# Fitting a minibinder to the helical face of CsoR

The surface that this binder covers is almost entirely helical: a hydrophobic stretch, bordered by a cluster of arginines and by the end of the protein chain. It belongs to CsoR, a copper-sensing transcriptional repressor from Actinomycetes. All structures and binding outcomes described here are computed, and none comes from an experiment.

Target sequence: MGIEELQAEQRKALNRLKRARGQLNAVIENFENGGECVDVIHQLAAVTSALNRAGFTIVAAAMKNCAFSDEPLTTPEELEKAFTSLA

Starting binder, 90 residues: GLTVDKDKDGDADKAELVMPDGAVSVSAERDDDGDYELTFTDYDPDVDSITFTASKSKVKKLLKLLPPDARENDPEQAAIAAVLEAVASA

The predicted pose of the binder on its target:
Amino acid sequence: MGIEELQAEQRKALNRLKRARGQLNAVIENFENGGECVDVIHQLAAVTSALNRAGFTIVAAAMKNCAFSDEPLTTPEELEKAFTSLA
Amino acid sequence: GLTVDKDKDGDADKAELVMPDGAVSVSAERDDDGDYELTFTDYDPDVDSITFTASKSKVKKLLKLLPPDARENDPEQAAIAAVLEAVASA
């Protein structure tokens, strides 16, 4: 597995984060314009869901990198702590 | 939910979990070499799945990255762990 493949997997996670950022911007605009609380909450729930899916992608990409590397730069203990922080 | 297809010896040939909202899934399928092809799927049409192969020994190591406390508070990590556990415990 080459470094280009690892970068491609990281790009998938980045795109998820960018999408979540756009959704959050929409929530902020609705909130600023006096949007109804229920509507804002539903929009915020969508942002939370988008961030959870970005986390799923990041975890999957990290596991792929760990599976292919005999001496990864990030230790299993560091990864475990990072995954726990997503919870 | 979690589905597991086992061979005659009780070893998992395939394990798959689709999240209840249908947004993501995790699967592991044994290949001809006895390793597992792991697939992490997001059903958003703009996102490709992540797929790689790991030996059973590597699957056990990957499972250790997902401690019980993390799984309990993150349903996506719980889904990953469930699939890995099903194939690691054969």

Each trial makes one or two substitutions in the best design so far and is compared with it. Substitutions are carried forward only when the variant ranks higher.

## The loop facing the arginines

What does D46P do in the binder loop beside the target's arginines? It is predicted to improve binding and is carried forward. Asp46 forms a salt bridge with target Arg19, whereas Pro46 hydrogen-bonds through its backbone to target Arg16, and the backbone of binder Pro45 takes up Arg19. Some packing shifts elsewhere too. Proline restricts backbone motion, so it may hold the loop in a shape that presents carbonyl groups to the arginines.

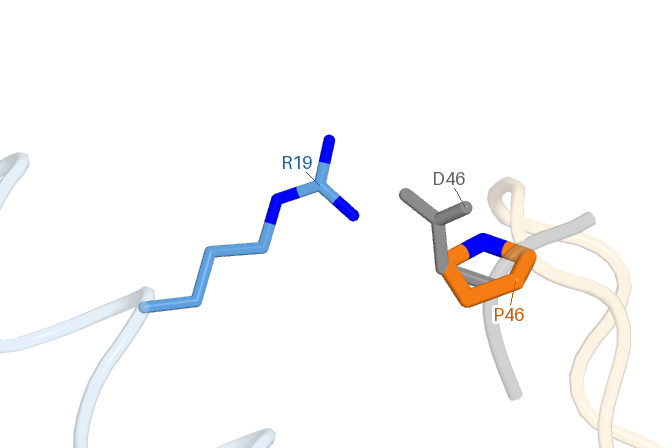
D46P, with the old side chain in gray, the new one in orange and target Arg19 in blue. Throughout, dashed lines are the polar contacts of just the one model drawn; the description keeps to bonds found in a majority of the models.

How does the design fare with D44G in the same loop and D69E in helix 2? It ranks higher, and both substitutions stay. Asp44 has salt bridges to target Arg16, Arg19 and Arg53, which Gly44 trades for a backbone hydrogen bond to Arg53. Binder residue 69 only grazes the target near Thr84 in either form. Glycine may let the loop turn more comfortably, but neither substitution is tested alone, so the credit cannot be assigned.

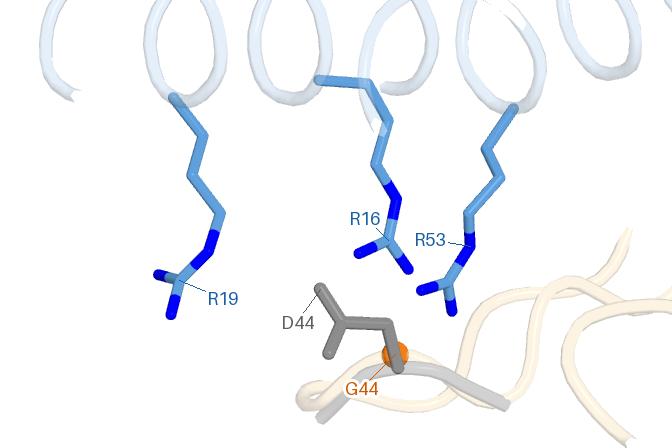
D44G beside target Arg16, Arg19 and Arg53.

## The hydrophobic face

What follows from putting aromatic rings into helices 1 and 3 with L65Y and I80F? The variant ranks far lower. Binder Leu65 normally rests against target Pro76, Leu79 and Phe83, and binder Ile80 against target Phe56 and Met63. With both replaced, the calculation cannot place the binder reliably, so there are no new contacts to inspect. One or both rings may be too bulky for these sites.

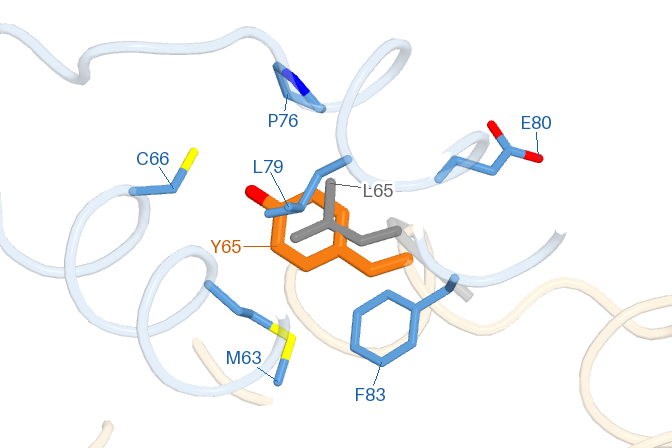
L65Y with target Met63, Cys66, Pro76, Leu79, Glu80 and Phe83.

What about L66Y, in the loop after helix 1, together with E76D in helix 3? The pair is predicted to impair binding severely. Tyr66 keeps the leucine's contacts with target Met63 and Phe83 and adds Val59, while Asp76 still lies against target Phe56. Elsewhere, however, the binder loses packing against target Arg53, Ala67 and Thr84. The larger ring may prop the surfaces apart, although the shorter acid could also contribute.

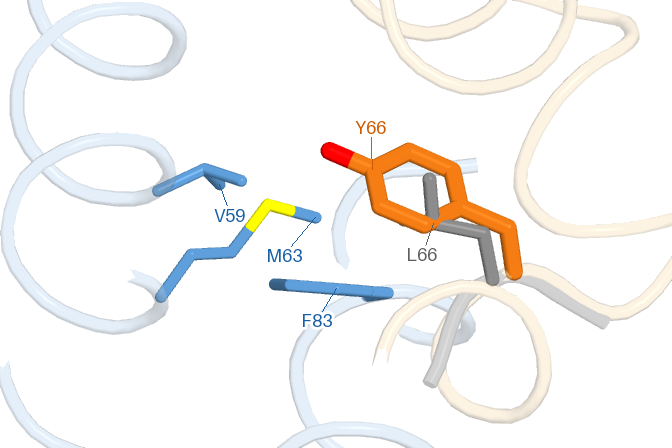
L66Y with target Val59, Met63 and Phe83.

Does exchanging a polar side chain for a nonpolar one, Q77L in helix 3, make a difference? It is predicted to be neutral, so Gln77 remains. The glutamine touches target Phe83 and hydrogen-bonds to its backbone, while leucine leans on target Val59 instead. The new hydrophobic contact may roughly repay what is given up.

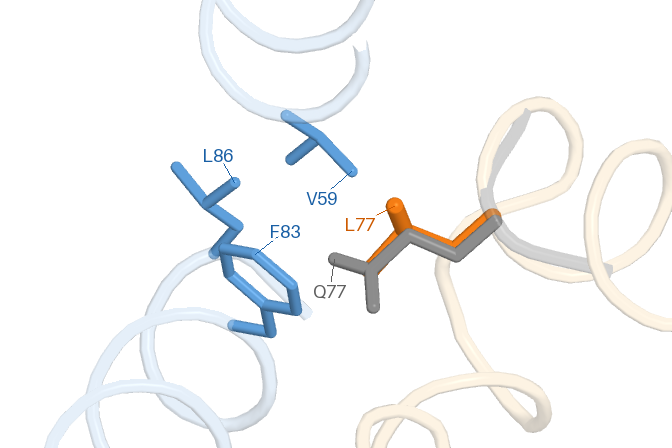
Q77L near target Val59, Phe83 and Leu86.

How does strand 5 respond to I50H and F52V? The modelled interface deteriorates sharply. Binder Ile50 sits among target Glu9, Ala60, Ala61 and Lys64, and binder Phe52 covers target Met63, Lys64, Ala67 and Phe68. No dependable arrangement of the complex emerges for the variant. Histidine brings polarity to a site lined with alanines, and valine removes a broad ring. Either could unseat the strand, and this trial does not separate them.

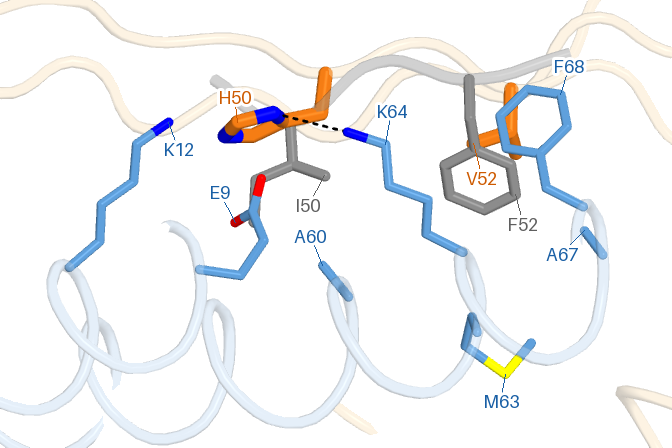
I50H and F52V with target Glu9, Lys12, Ala60, Met63, Lys64, Ala67 and Phe68.

## The end of the target chain

What is the effect of N73Y, in the loop between helices 2 and 3? The design ranks about the same, and Asn73 stays. Asparagine and tyrosine both touch Ala87, the target's last residue. The ring finds no additional partner, which may be why its extra surface counts for little.

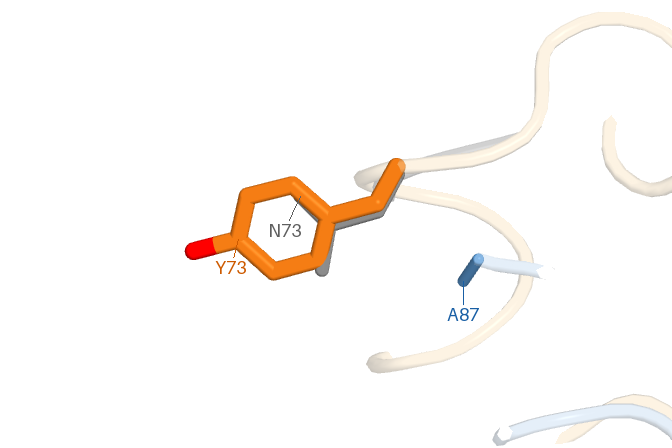
N73Y next to target Ala87.

And D74N, one position along? This substitution is favored by the calculation and joins the best design so far. Asn74 preserves the aspartate's contact with target Ala87 and adds a hydrogen bond to the backbone of target Leu86. The two side chains are nearly the same size, but the amide can donate a hydrogen bond to a carbonyl, which a carboxylate cannot. Removing a negative charge near the target's C-terminus may help as well.

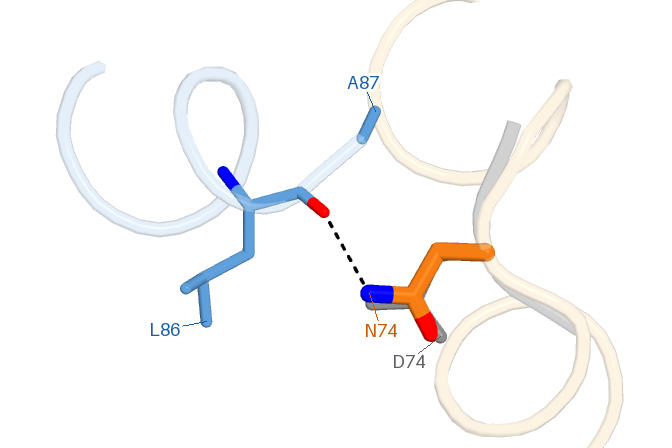
D74N with target Leu86 and Ala87.

What happens when N74D restores the aspartate and E76I accompanies it? The combination ranks lower and is dropped. Ile76 retains the glutamate's contact with target Phe56 and also reaches target Asn52, but Asp74 forfeits the hydrogen bond to target Leu86. The previous trial suggests that the reversal is enough to cause a decline. Whatever isoleucine contributes, it does not make up the difference.

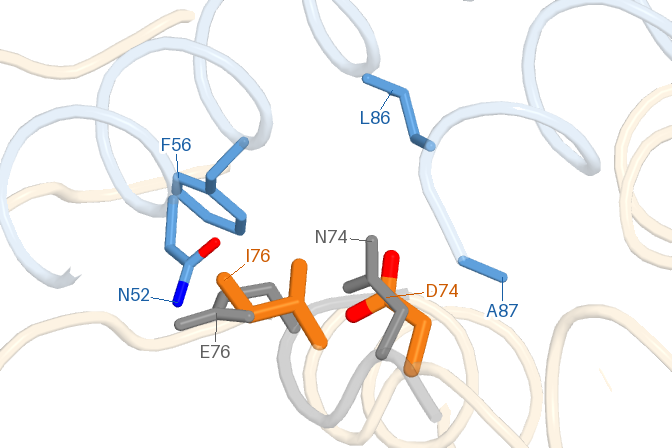
E76I and N74D with target Asn52, Phe56, Leu86 and Ala87.

## Around target Phe56 and Arg53

How does F40I, which swaps a ring for a branched chain in strand 4, turn out? It is predicted to be strongly deleterious. Ile40 touches target Phe56 and Ala60, just as Phe40 does, but its neighbors shift. Binder Val26 parts from Phe56 and binder Gly44 loses its hydrogen bond to target Arg53, though new hydrogen bonds appear elsewhere. The ring probably fills space that isoleucine cannot, so keeping the same partners need not mean keeping the same fit.

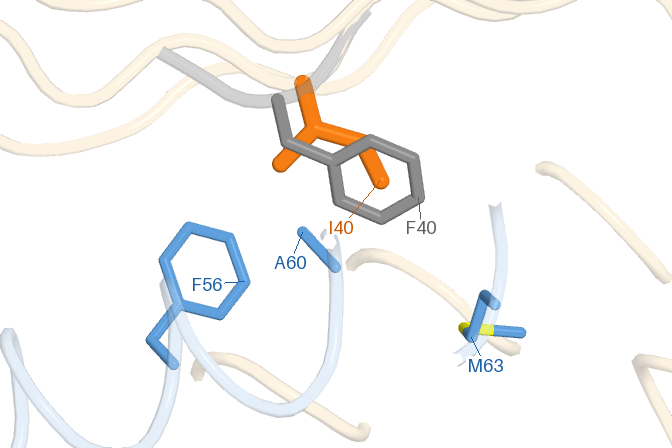
F40I with target Phe56, Ala60 and Met63.

What comes of placing an acid in a loop near target Arg53 with A23D? Predicted binding is essentially unchanged, and Ala23 is retained. Asp23 lies against Arg53 as the alanine does and adds a salt bridge to it. That arginine already pairs with binder Asp42, and the cost of stripping water from another charge may cancel the attraction.

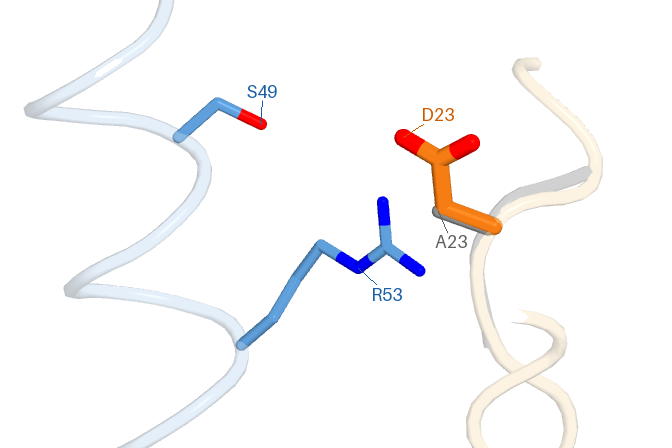
A23D with target Ser49 and Arg53.

What if two side chains are trimmed, through A23G and Q77N? The calculation shows no clear preference, so neither is kept. Gly23 replaces the alanine's packing against target Arg53 with a backbone hydrogen bond. Asn77 still bonds to the backbone of target Phe83 but no longer rests against that residue. With a few contacts gained elsewhere, small gains and losses may balance.

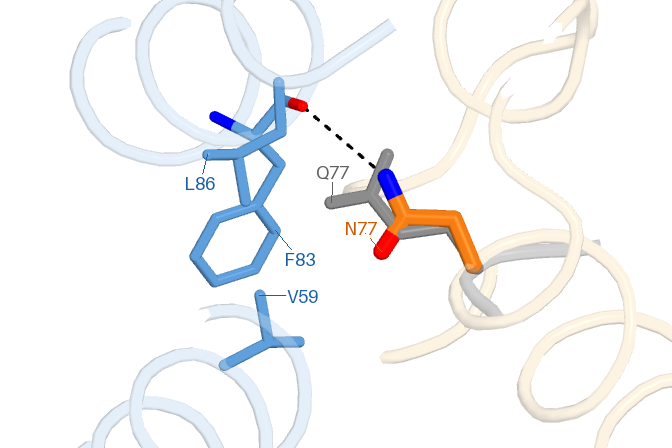
Q77N near target Val59, Phe83 and Leu86.

Does S25W, a much larger side chain in strand 3, alter the ranking? The variant ranks about level and is not carried forward. Tryptophan, like serine, only brushes target Phe56. Side chains alternate sides along a strand, and binder Val24 and Val26 both face Phe56, so residue 25 probably points mostly away from the interface.

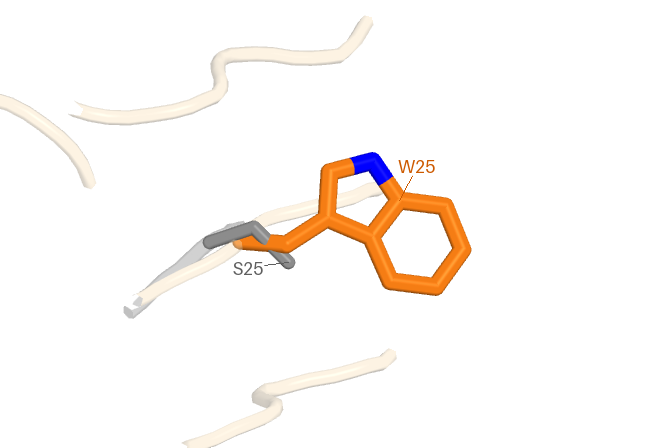
S25W, with no target residue near enough to be drawn.

## The borders of the site

How does a long, positive side chain fare in helix 3 with Q77R? It is disfavored by the calculation. Arg77 moves the glutamine's packing and hydrogen bond from target Phe83 to target Leu86, while binder Asn74 loses its hold on both Leu86 and Ala87. The arginine appears to displace a useful neighbor, something that neither leucine nor asparagine does at this position.

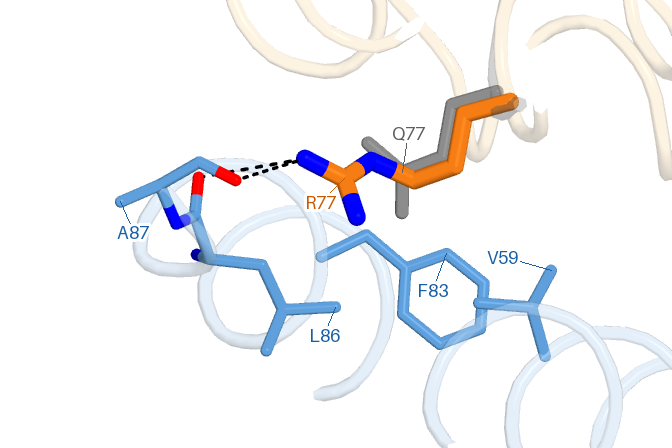
Q77R with target Val59, Phe83, Leu86 and Ala87.

What results from lengthening two strand residues with V24L and D48E? The pair is predicted to be neutral and is left behind. Leu24 keeps the valine's contact with target Phe56 and extends to target Arg53, while binder Asp42 stops packing against that arginine. Glu48 reproduces the aspartate's contact with target Lys12 and its salt bridge to target Arg16. The extra length seems mainly to redistribute contacts.

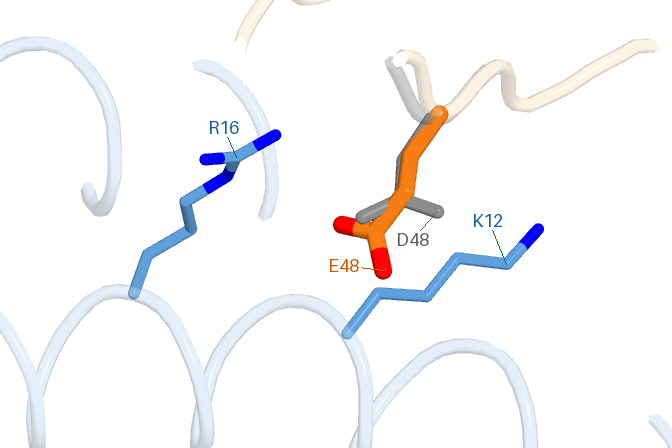
D48E with target Lys12 and Arg16.

What does removing a charge from helix 2 with E72A do? The modelled interface is about as favorable as before, and Glu72 stays. Neither side chain has a lasting contact with the target, which fits a position that contributes little directly.

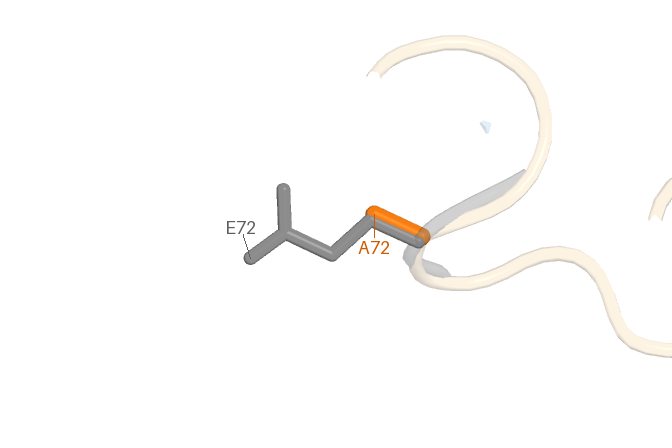
E72A, with no target residue within drawing distance.

How does P67D play out in the loop after helix 1? It is predicted to impair binding, so the proline remains. Pro67 rests against target Glu80, and aspartate puts a negative charge close to that same acid. Repulsion is the likely cause, perhaps compounded by the loss of proline's rigidity.

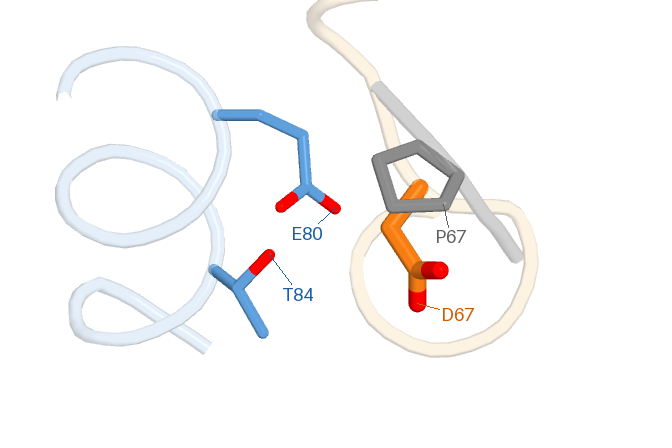
P67D with target Glu80 and Thr84.

## The interface as a whole

The best design overall carries D44G, D46P, D69E and D74N. It ranks far higher than the starting binder, and its interface is predicted with confidence.

Final sequence: GLTVDKDKDGDADKAELVMPDGAVSVSAERDDDGDYELTFTDYGPPVDSITFTASKSKVKKLLKLLPPEARENNPEQAAIAAVLEAVASA

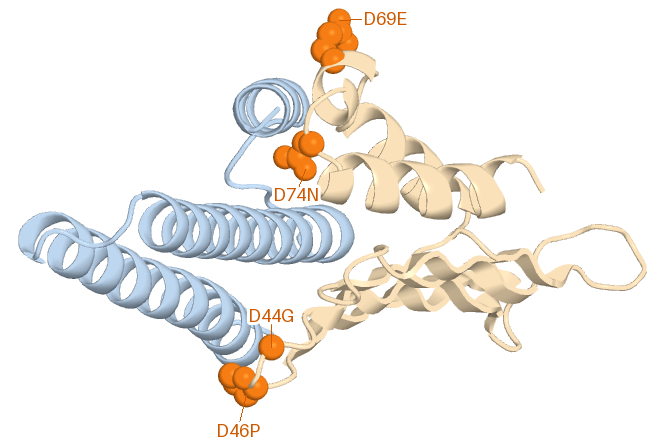
The final complex, with the target in pale blue, the binder in pale orange and the side chains that differ from the start as orange spheres.

The predictions favor a binder that covers the target's hydrophobic face, around Phe56, Met63 and Phe83, with closely fitted nonpolar side chains. The clearest case is the aromatic ring of binder Phe40. Binder Ile50, Phe52, Leu65, Leu66 and Ile80 also appear to carry the interface, although the evidence for them comes from paired substitutions.

Around that core, the calculations favor hydrogen bonds involving the backbone. On the binder, this means Pro46 facing the arginines, in a loop that also accepts Gly44, and a neutral amide at position 74 to meet target Leu86. Binder Asp42 and Asp48 supply modelled salt bridges, while positions 23, 25, 72 and 73 tolerate the alternatives tried without gaining from them. Position 77 accepts glutamine, leucine or asparagine.

The predictions argue against shrinking the core side chains, making them polar or crowding them with new rings. They also disfavor an acid beside target Glu80, an aspartate at binder position 74 and an arginine at binder position 77.